The target is a eukaryotic NIF system FeS cluster assembly NifU N-terminal domain-containing protein.

Target sequence: MTFIHFCLTLFQGLVGAPACGDVMKLQIQVDPETGVITETKFKTFGCGSAIASSSVATEWIKGKHVDEVLNIKNTDIAAHLKLPPVKLHCSMLAEDAIHAAVSDWKVKQNATVNKVAIDQTL

Starting nanobody, numbered sequentially along the chain: QVQLVESGGGLVQAGGSLRLSCAASGFTEPIELLWWYRQAPGKEREWVAAILASGGSTWYADSVKGRFTISRDNAKNTVYLQMNSLKPEDTAVYYCNVDTYGLYEFSKDYWGQGTQVTVSA

The two are predicted to dock like this:
């Protein structure tokens, strides 16, 4: 085993509103050289609209750069699925999950860069 | 070896109570979520309840809210499902499931053998 380093490739967001009874966990795998999302996995508890929103969101982000997926909005998901007004929060859960996963990526990327910079000053 | 062992099922009359247990062992990655699912004969597996491993947040399916309580024993690495006011429609095999926080690979779905709950009229 080499001591060089291991690139983190998996990032995730866990979002949910206990009052609504919905929860979504989104995992993304990111190519460390390109920043492109190569694989996705979701696990959603909630109504069919929450599951459908999660499925659409994960399908739409696959193959995109992590920076590009922040442009996906709940209104786009809701329009695609023709969600009734009472179910619009389901698409927001999916948007929130994307943002949480990208935030996890940014945090872990910043930690990696800081570790490399620290080692170089020693 | 990762193991999930459900226990506490049985036969109970409607209106009765049962407490299910799930003992989790052999995990090397941090556990993030613990879940209870159930599957009635000829039906798809459905979600029942979930709890954060930290114990801060819980979620319940609408069909069990106010009757079922999910909890965790931090000392035993065990999750519980307290089931009160049981109905015949609660009859199912109950499974626990664990999600881990992964750094390099997707979380794996770990399932036990399940524990049978039968509620008679």
């Amino acid at each position: 085993m080499t001591f060089i380093h291991f690139c983190l490739t998996l990032f995730q967001g866990l979002v949910g509103a206990p009052a609504c009874g919905d929860v979504m966990k989104l995992q993304i795998q990111v190519d460390p050289e390109t920043g492109v999302i190569t694989e996705t996995k979701f696990k959603t508890f909630g109504c069919g609209s929450a599951i459908a929103s999660s499925s659409v969101a994960t399908e739409w982000i696959k193959g995109k750069h992590v920076d590009e997926v922040l442009n996906i909005k709940n209104t786009d998901i809701a329009a695609h699925l023709k969600l009734p007004p009472v179910k619009l929060h389901c698409s927001m859960l999916a948007e929130d999950a994307i943002h949480a996963a990208v935030s996890d990526w940014k945090v872990k990327q910043n930690a990696t860069v800081n570790k490399v910079a620290i080692d170089q000053t020693l | 070896q990762v193991q999930l062992v459900e226990s506490g099922g049985g036969l109970v009359q409607a209106g009765g109570s049962l407490r299910l247990s799930c003992a989790a062992s052999g995990f090397t990655e941090p556990i993030e979520l613990l879940w209870w699912y159930r599957q009635a004969p000829g039906k798809e597996r459905e979600w029942v309840a979930a709890i954060l491993a930290s114990g801060g947040s819980t979620w319940y399916a609408d069909s069990v809210k106010g009757r079922f309580t999910i909890s965790r024993d931090n000392a035993k690495n065990t999750v519980y499902l307290q089931m009160n006011s049981l109905k015949p429609e609660d009859t199912a095999v109950y499974y626990c499931n664990v999600d881990t926080y992964g750094l390099y690979e997707f979380s794996k779905d770990y399932w036990g053998q399940g524990t049978q709950v039968t509620v008679s009229a």

All structures here are computed rather than measured, and so is every verdict on whether a mutation strengthens binding, weakens it or leaves it alone.

The first variant combines W35E in CDR1 with F106S in CDR3, and computed binding goes down. In the starting design, the binder's Trp35 lies against the target's Val23, Lys43 and Phe45, while its Phe106 spreads over the target's Leu10, Gln27, Gln29, Glu39, Thr40 and Lys41. Several of these partners are polar, but their carbon chains offer a ring plenty of surface. Serine is too small to cover it, and glutamate brings a charge to a largely greasy spot. Either could be costly, but the variant has no reliable docked model to inspect. The starting design stays.

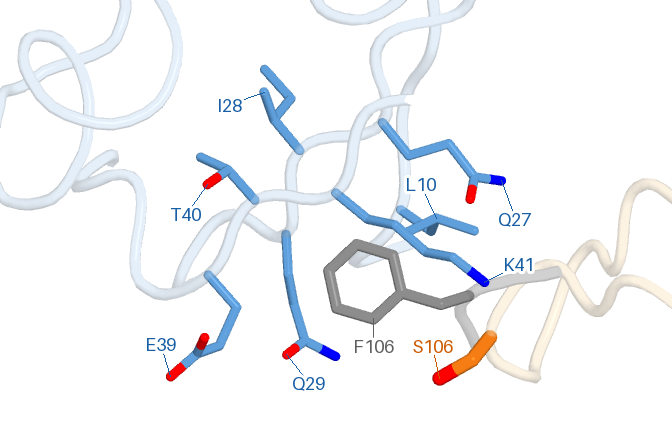
F106S, laid onto the earlier design's pose near the target's Leu10, Gln27 and Lys41, with the old side chain gray, the new one orange and target residues blue. Dashes in these pictures mark polar contacts in a single prediction; a bond that most other predictions lack is treated as absent in the text.

With L52R in CDR2, computed binding is essentially unchanged. The binder's Leu52 only grazes the target's Leu14, and the longer arginine settles against it. Meanwhile the binder's Tyr101 loses its hydrogen bond to the target's Asp104 and its packing against Lys108. The gain and losses may simply cancel, and the mutation is not kept.

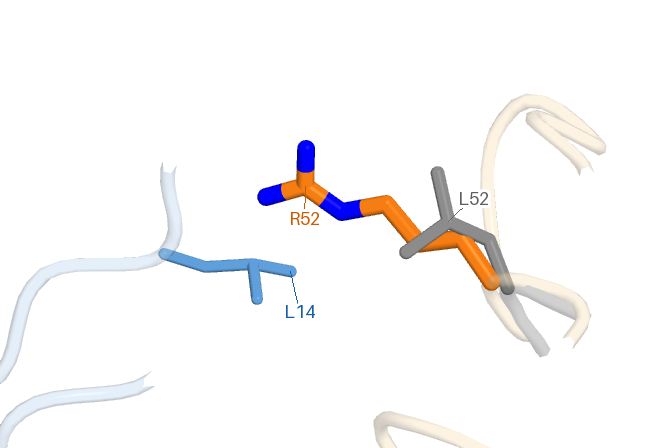
L52R beside the target's Leu14.

Next come T58N in CDR2 and T100N in CDR3, which together lower computed binding. The binder's Thr58 has only a glancing contact with the target's Pro18, and its Thr100 hydrogen-bonds to the target's Lys25 through the backbone. Asparagine could in principle make the same backbone bond, so the old contacts do not explain the loss, and the variant cannot be docked with confidence. Both threonines stay.

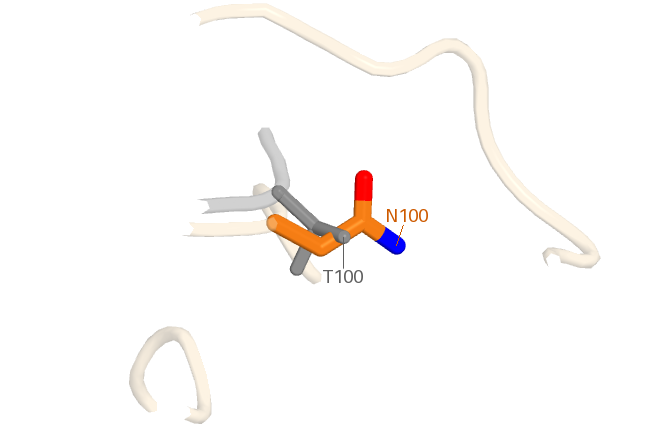
T100N, with no target residue close enough to be drawn.

Pairing F106G with D109N, both in CDR3, sends computed binding sharply down. Glycine removes the binder's ring from the patch around the target's Leu10 and Gln27 and makes the loop more flexible. Asparagine removes a negative charge that sits just within reach of the target's Lys41 and Lys43. No dependable pose emerges, and the pair is dropped. The missing ring is the likelier cause, given how much it covers, though neither mutation is tested alone.

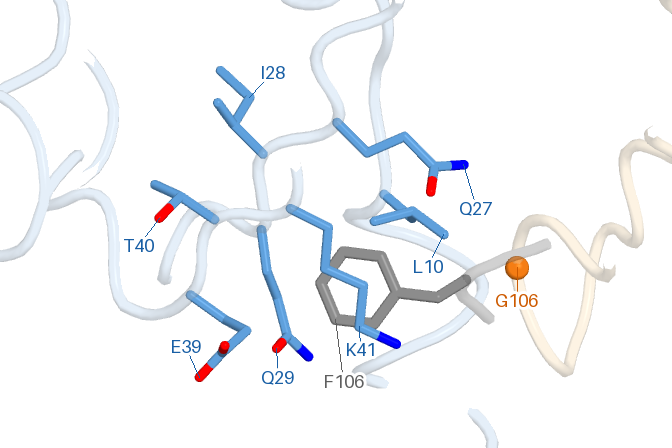
F106G and the target patch that includes Leu10, Gln27, Glu39 and Lys41.

The CDR3 mutations D99E and L103F also come as a pair, and computed binding falls. The binder's Asp99 forms a salt bridge with the target's Lys43; glutamate keeps the charge but carries it farther out. The binder's Leu103 skims the target's Leu8, Thr9, Leu10 and Lys108, where phenylalanine would need more room. Both larger side chains might fit poorly, but without a trustworthy model of the complex this is a guess. Neither is adopted.

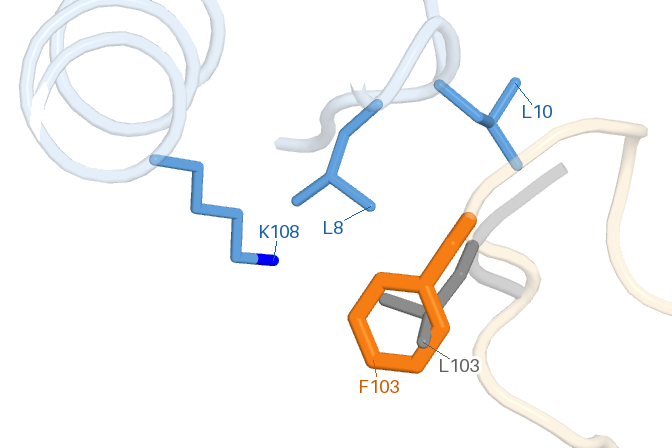
L103F near the target's Leu8, Leu10 and Lys108.

When W35V in CDR1 joins A50M in CDR2, computed binding goes up. Valine gives up the tryptophan's contacts with the target's Val23 and Lys43 but still touches Phe45. Methionine reaches both Val23 and Phe45, where alanine reached only Phe45. The binder's Leu33 now meets Phe45 too, its Asp99 switches salt-bridge partner from Lys43 to Lys25, and its Tyr101 loses the hydrogen bond to the target's Asp104.

One side chain shrinks while another grows, so the pair plausibly covers the same hydrophobic patch with a better fit. Tryptophan is evidently dispensable at position 35 in this setting, and valine, unlike the earlier glutamate, keeps the site nonpolar. Both mutations enter the best design so far.

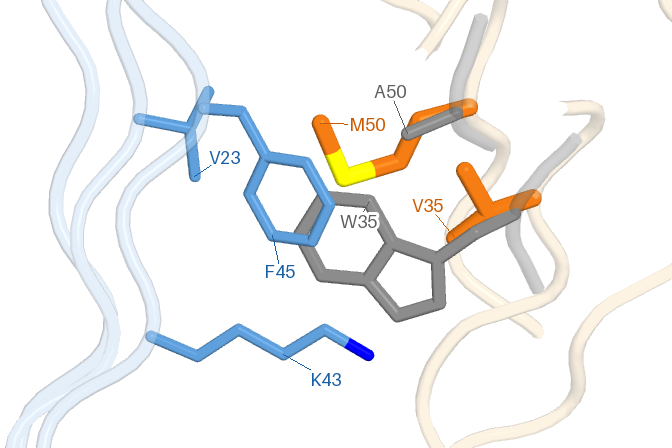
W35V and A50M with the target's Val23, Lys43 and Phe45.

Adding L33Y in CDR1 and L103S in CDR3 leaves computed binding about level. The binder's Tyr33 keeps the leucine's contacts with the target's Leu14 and Phe45 and extends to Lys25. Ser103 pairs its backbone with that of the target's Thr9 and Leu10, which the leucine did not do. The binder's Tyr104 gains backbone hydrogen bonds, and its Asp99 regains the salt bridge to Lys43.

Against this, the binder's Glu32 and Tyr101 lose their contacts with the target's Gln12, and its Ser107 loses a backbone bond to Gln27. New hydrogen bonds need not improve a design when others break to accommodate them. The variant is set aside.

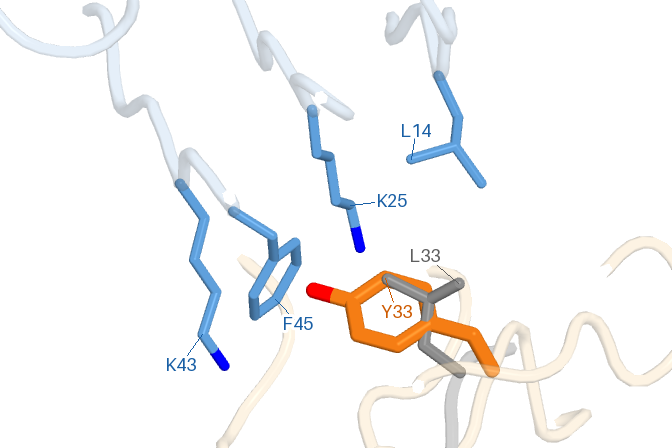
L33Y among the target's Leu14, Lys25, Lys43 and Phe45.

The single CDR3 mutation E105G brings computed binding down. The binder's Glu105 hardly meets the target, just brushing Leu10, and glycine makes similarly faint contact with Phe6 and Leu10. The visible loss is next door, where the binder's Tyr104 comes off the target's Leu8. Glycine probably loosens a stretch of loop that positions the rings on either side of it, so even a residue with little direct contact can matter. Glu105 is retained.

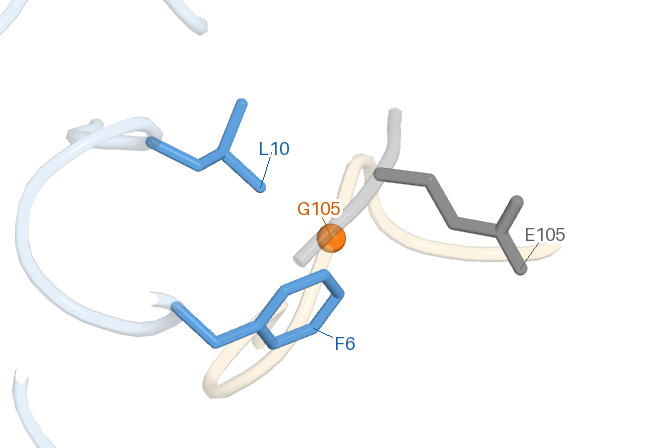
E105G near the target's Phe6 and Leu10.

Computed binding rises with L52Q in CDR2 and D99T in CDR3. The binder's Gln52 rests on the target's Leu14, as Leu52 does in the best design so far. Thr99 trades the aspartate's salt bridge with the target's Lys25 for a hydrogen bond to Lys43. Around Lys25, the binder's Tyr101 gains a backbone hydrogen bond while Thr100 and Ser107 lose their bonds.

Position 99 therefore need not be acidic, even between lysines. A short neutral side chain may be cheaper to bury there, which would also fit the result with glutamate, but Gln52 could share the credit. Both mutations are carried forward.

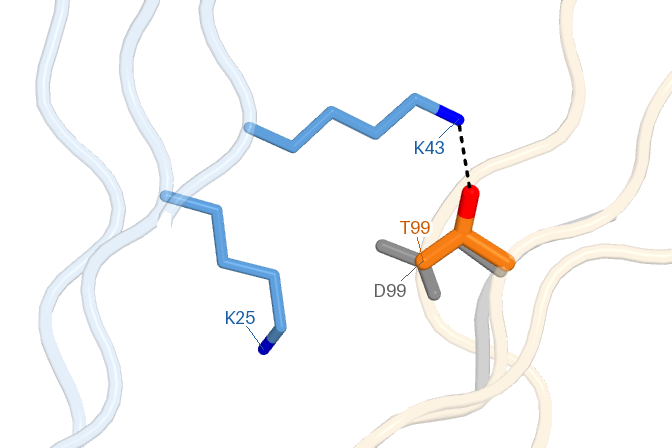
D99T with the target's Lys25 and Lys43.

L33N in CDR1 together with Y101G in CDR3 produces a large drop in computed binding. The binder's Leu33 spans the target's Leu14 and Phe45, a hydrophobic surface that accepted tyrosine but is likely to suit the small, polar asparagine poorly. Glycine deletes the ring that the binder's Tyr101 lays against the target's Gln12, and may unsettle its backbone bond to Lys25. The prediction finds no convincing arrangement, and both mutations are discarded.

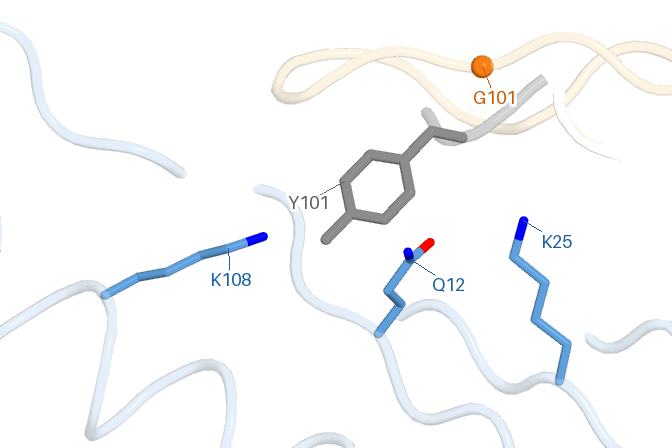
Y101G with the target's Gln12, Lys25 and Lys108.

The next variant places two glutamines in CDR3, Y101Q and S107Q, and computed binding falls steeply. Glutamine can hydrogen-bond, but it lacks the flat face that the binder's Tyr101 presents to the target's Gln12. The binder's Ser107 sits close to the target's strands, bonding to Gln27 and Lys41 through its backbone and to Gln27 through its hydroxyl, so a longer side chain may not fit comfortably. With the pose uncertain, these remain inferences. The best design so far is unchanged.

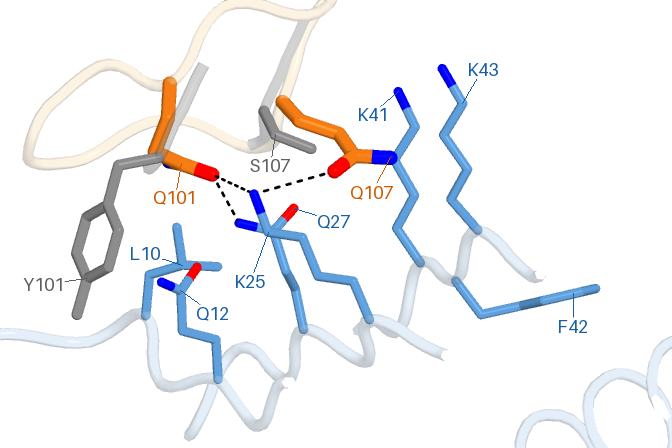
Y101Q and S107Q with target residues including Gln12, Lys25, Gln27 and Lys41.

With L103G and S107D in CDR3, computed binding declines. Locally the aspartate looks attractive: it preserves the serine's hydrogen bonds, packs against the target's Gln27 and adds a salt bridge to Lys25. Glycine, however, gives up the leucine's contact with the target's Leu8, and the whole nanobody shifts. The binder's Leu33 and Gln52 leave the target's Leu14, and its Tyr101 leaves Gln12. New contacts from the binder's Trp47 to Gly46 and Phe106 to Gln29 apparently do not compensate. Either mutation could drive the shift, and neither is kept.

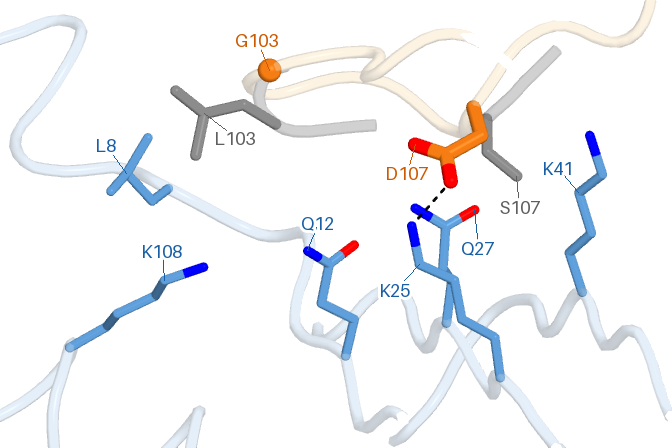
L103G and S107D with target residues including Leu8, Lys25, Gln27 and Lys41.

F106W, alone in CDR3, raises computed binding. The binder's Trp106 keeps the phenylalanine's contacts with the target's Leu10, Gln27, Glu39, Thr40 and Lys41, and also reaches Gln29, which Phe106 does not in the best design so far. The binder's Ser107 loses its backbone bond to Lys41, evidently an affordable price. The larger ring probably covers this broad patch more fully, consistent with the losses in the variants carrying serine or glycine here. Trp106 is adopted.

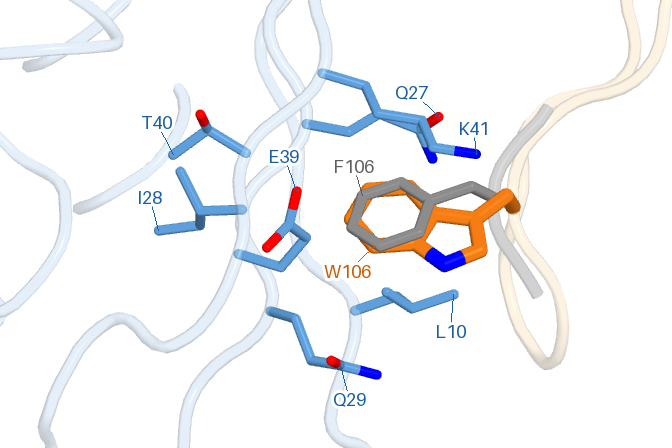
F106W against the target's Leu10, Gln27, Gln29, Glu39, Thr40 and Lys41.

Combining Y104R and S107N in CDR3 cuts computed binding greatly. Arginine abandons the tyrosine's packing on the target's Leu8 and only grazes His5 and Leu10. Asparagine keeps the serine's bonds to the target's Gln27, adds one to Gln12, and presses against Lys25 and Gln27. The binder's Tyr101 gains contact with Lys108 but loses its backbone bond to Lys25, and its Thr99 lets go of Lys43. As with aspartate, a larger residue at 107 gains local contacts while others disappear, although the lost tyrosine could equally be responsible. The pair is not retained.

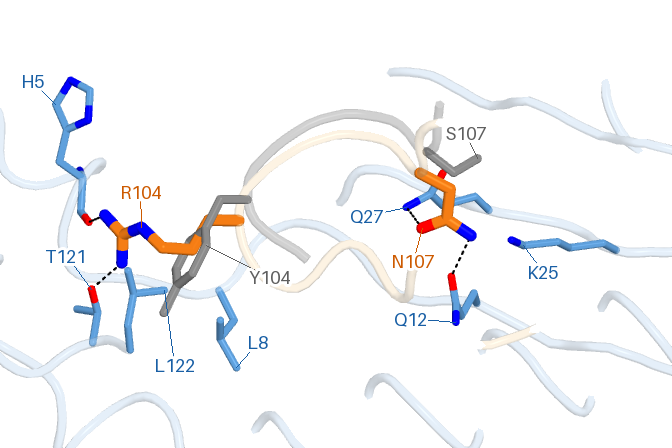
Y104R and S107N with target residues including His5, Leu8, Gln12, Lys25 and Gln27.

For E32Y in CDR1 with Y104I in CDR3, computed binding is much lower. The binder's Glu32 lies against the target's Leu14 and Lys25 and forms a salt bridge with the lysine, which tyrosine cannot do. Isoleucine is hydrophobic, but it is shorter than the binder's Tyr104 and may not reach the target's Leu8. No credible pose is available to separate the effects, and neither mutation is kept.

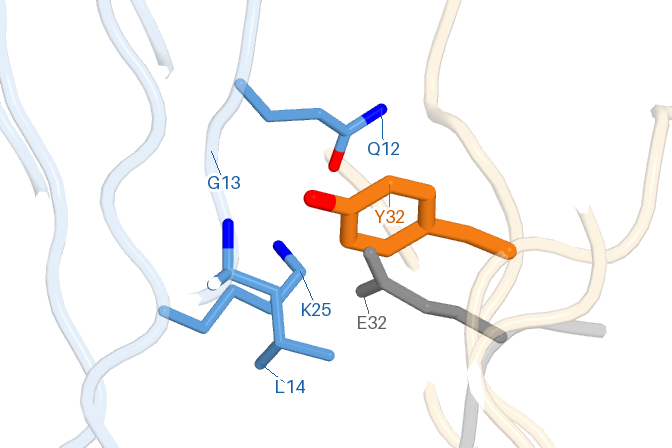
E32Y beside the target's Gln12, Gly13, Leu14 and Lys25.

The best design overall carries W35V, A50M, L52Q, D99T and F106W. Its computed binding is far above that of the start, and its interface is predicted with moderate confidence.

Its sequence is: QVQLVESGGGLVQAGGSLRLSCAASGFTEPIELLVWYRQAPGKEREWVAMIQASGGSTWYADSVKGRFTISRDNAKNTVYLQMNSLKPEDTAVYYCNVTTYGLYEWSKDYWGQGTQVTVSA

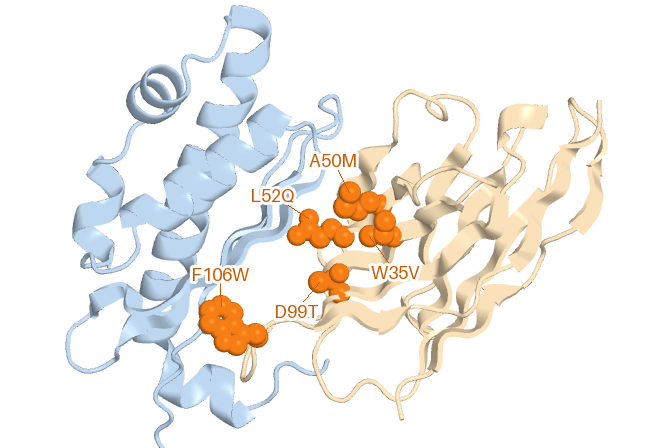
The whole final complex, with the target pale blue, the binder pale orange and the side chains that differ from the start as orange spheres.

For this target, the predictions favor broad coverage of the exposed strands. The clearest preference is a large aromatic at binder position 106, where tryptophan beats phenylalanine on the patch around the target's Leu10, Gln27, Gln29 and Lys41. The target's Leu14, Pro18, Val23 and Phase45-centered surface suits nonpolar side chains, supplied by the binder's Leu33, Trp47, Met50 and Trp59, with the smaller valine at 35 accompanying the methionine. Position 52, beside Leu14, tolerates long polar residues.

The predictions also favor keeping the binder's Tyr101 against the target's Gln12, Tyr104 against Leu8, and the small Ser107 bonded to Gln27. For the target's lysines, the best design offers an acidic Glu32 to Lys25, and a short neutral Thr99 and an acidic Asp109 to Lys43. These preferences are less certain because they rest on paired mutations.

The predictions disfavor glycine in the contacting stretch of CDR3, removal of its aromatic rings, larger residues at 107, and charged or small polar side chains facing the target's Phe45. An added salt bridge or hydrogen bond is no guarantee of better computed binding when contacts elsewhere are lost along with it.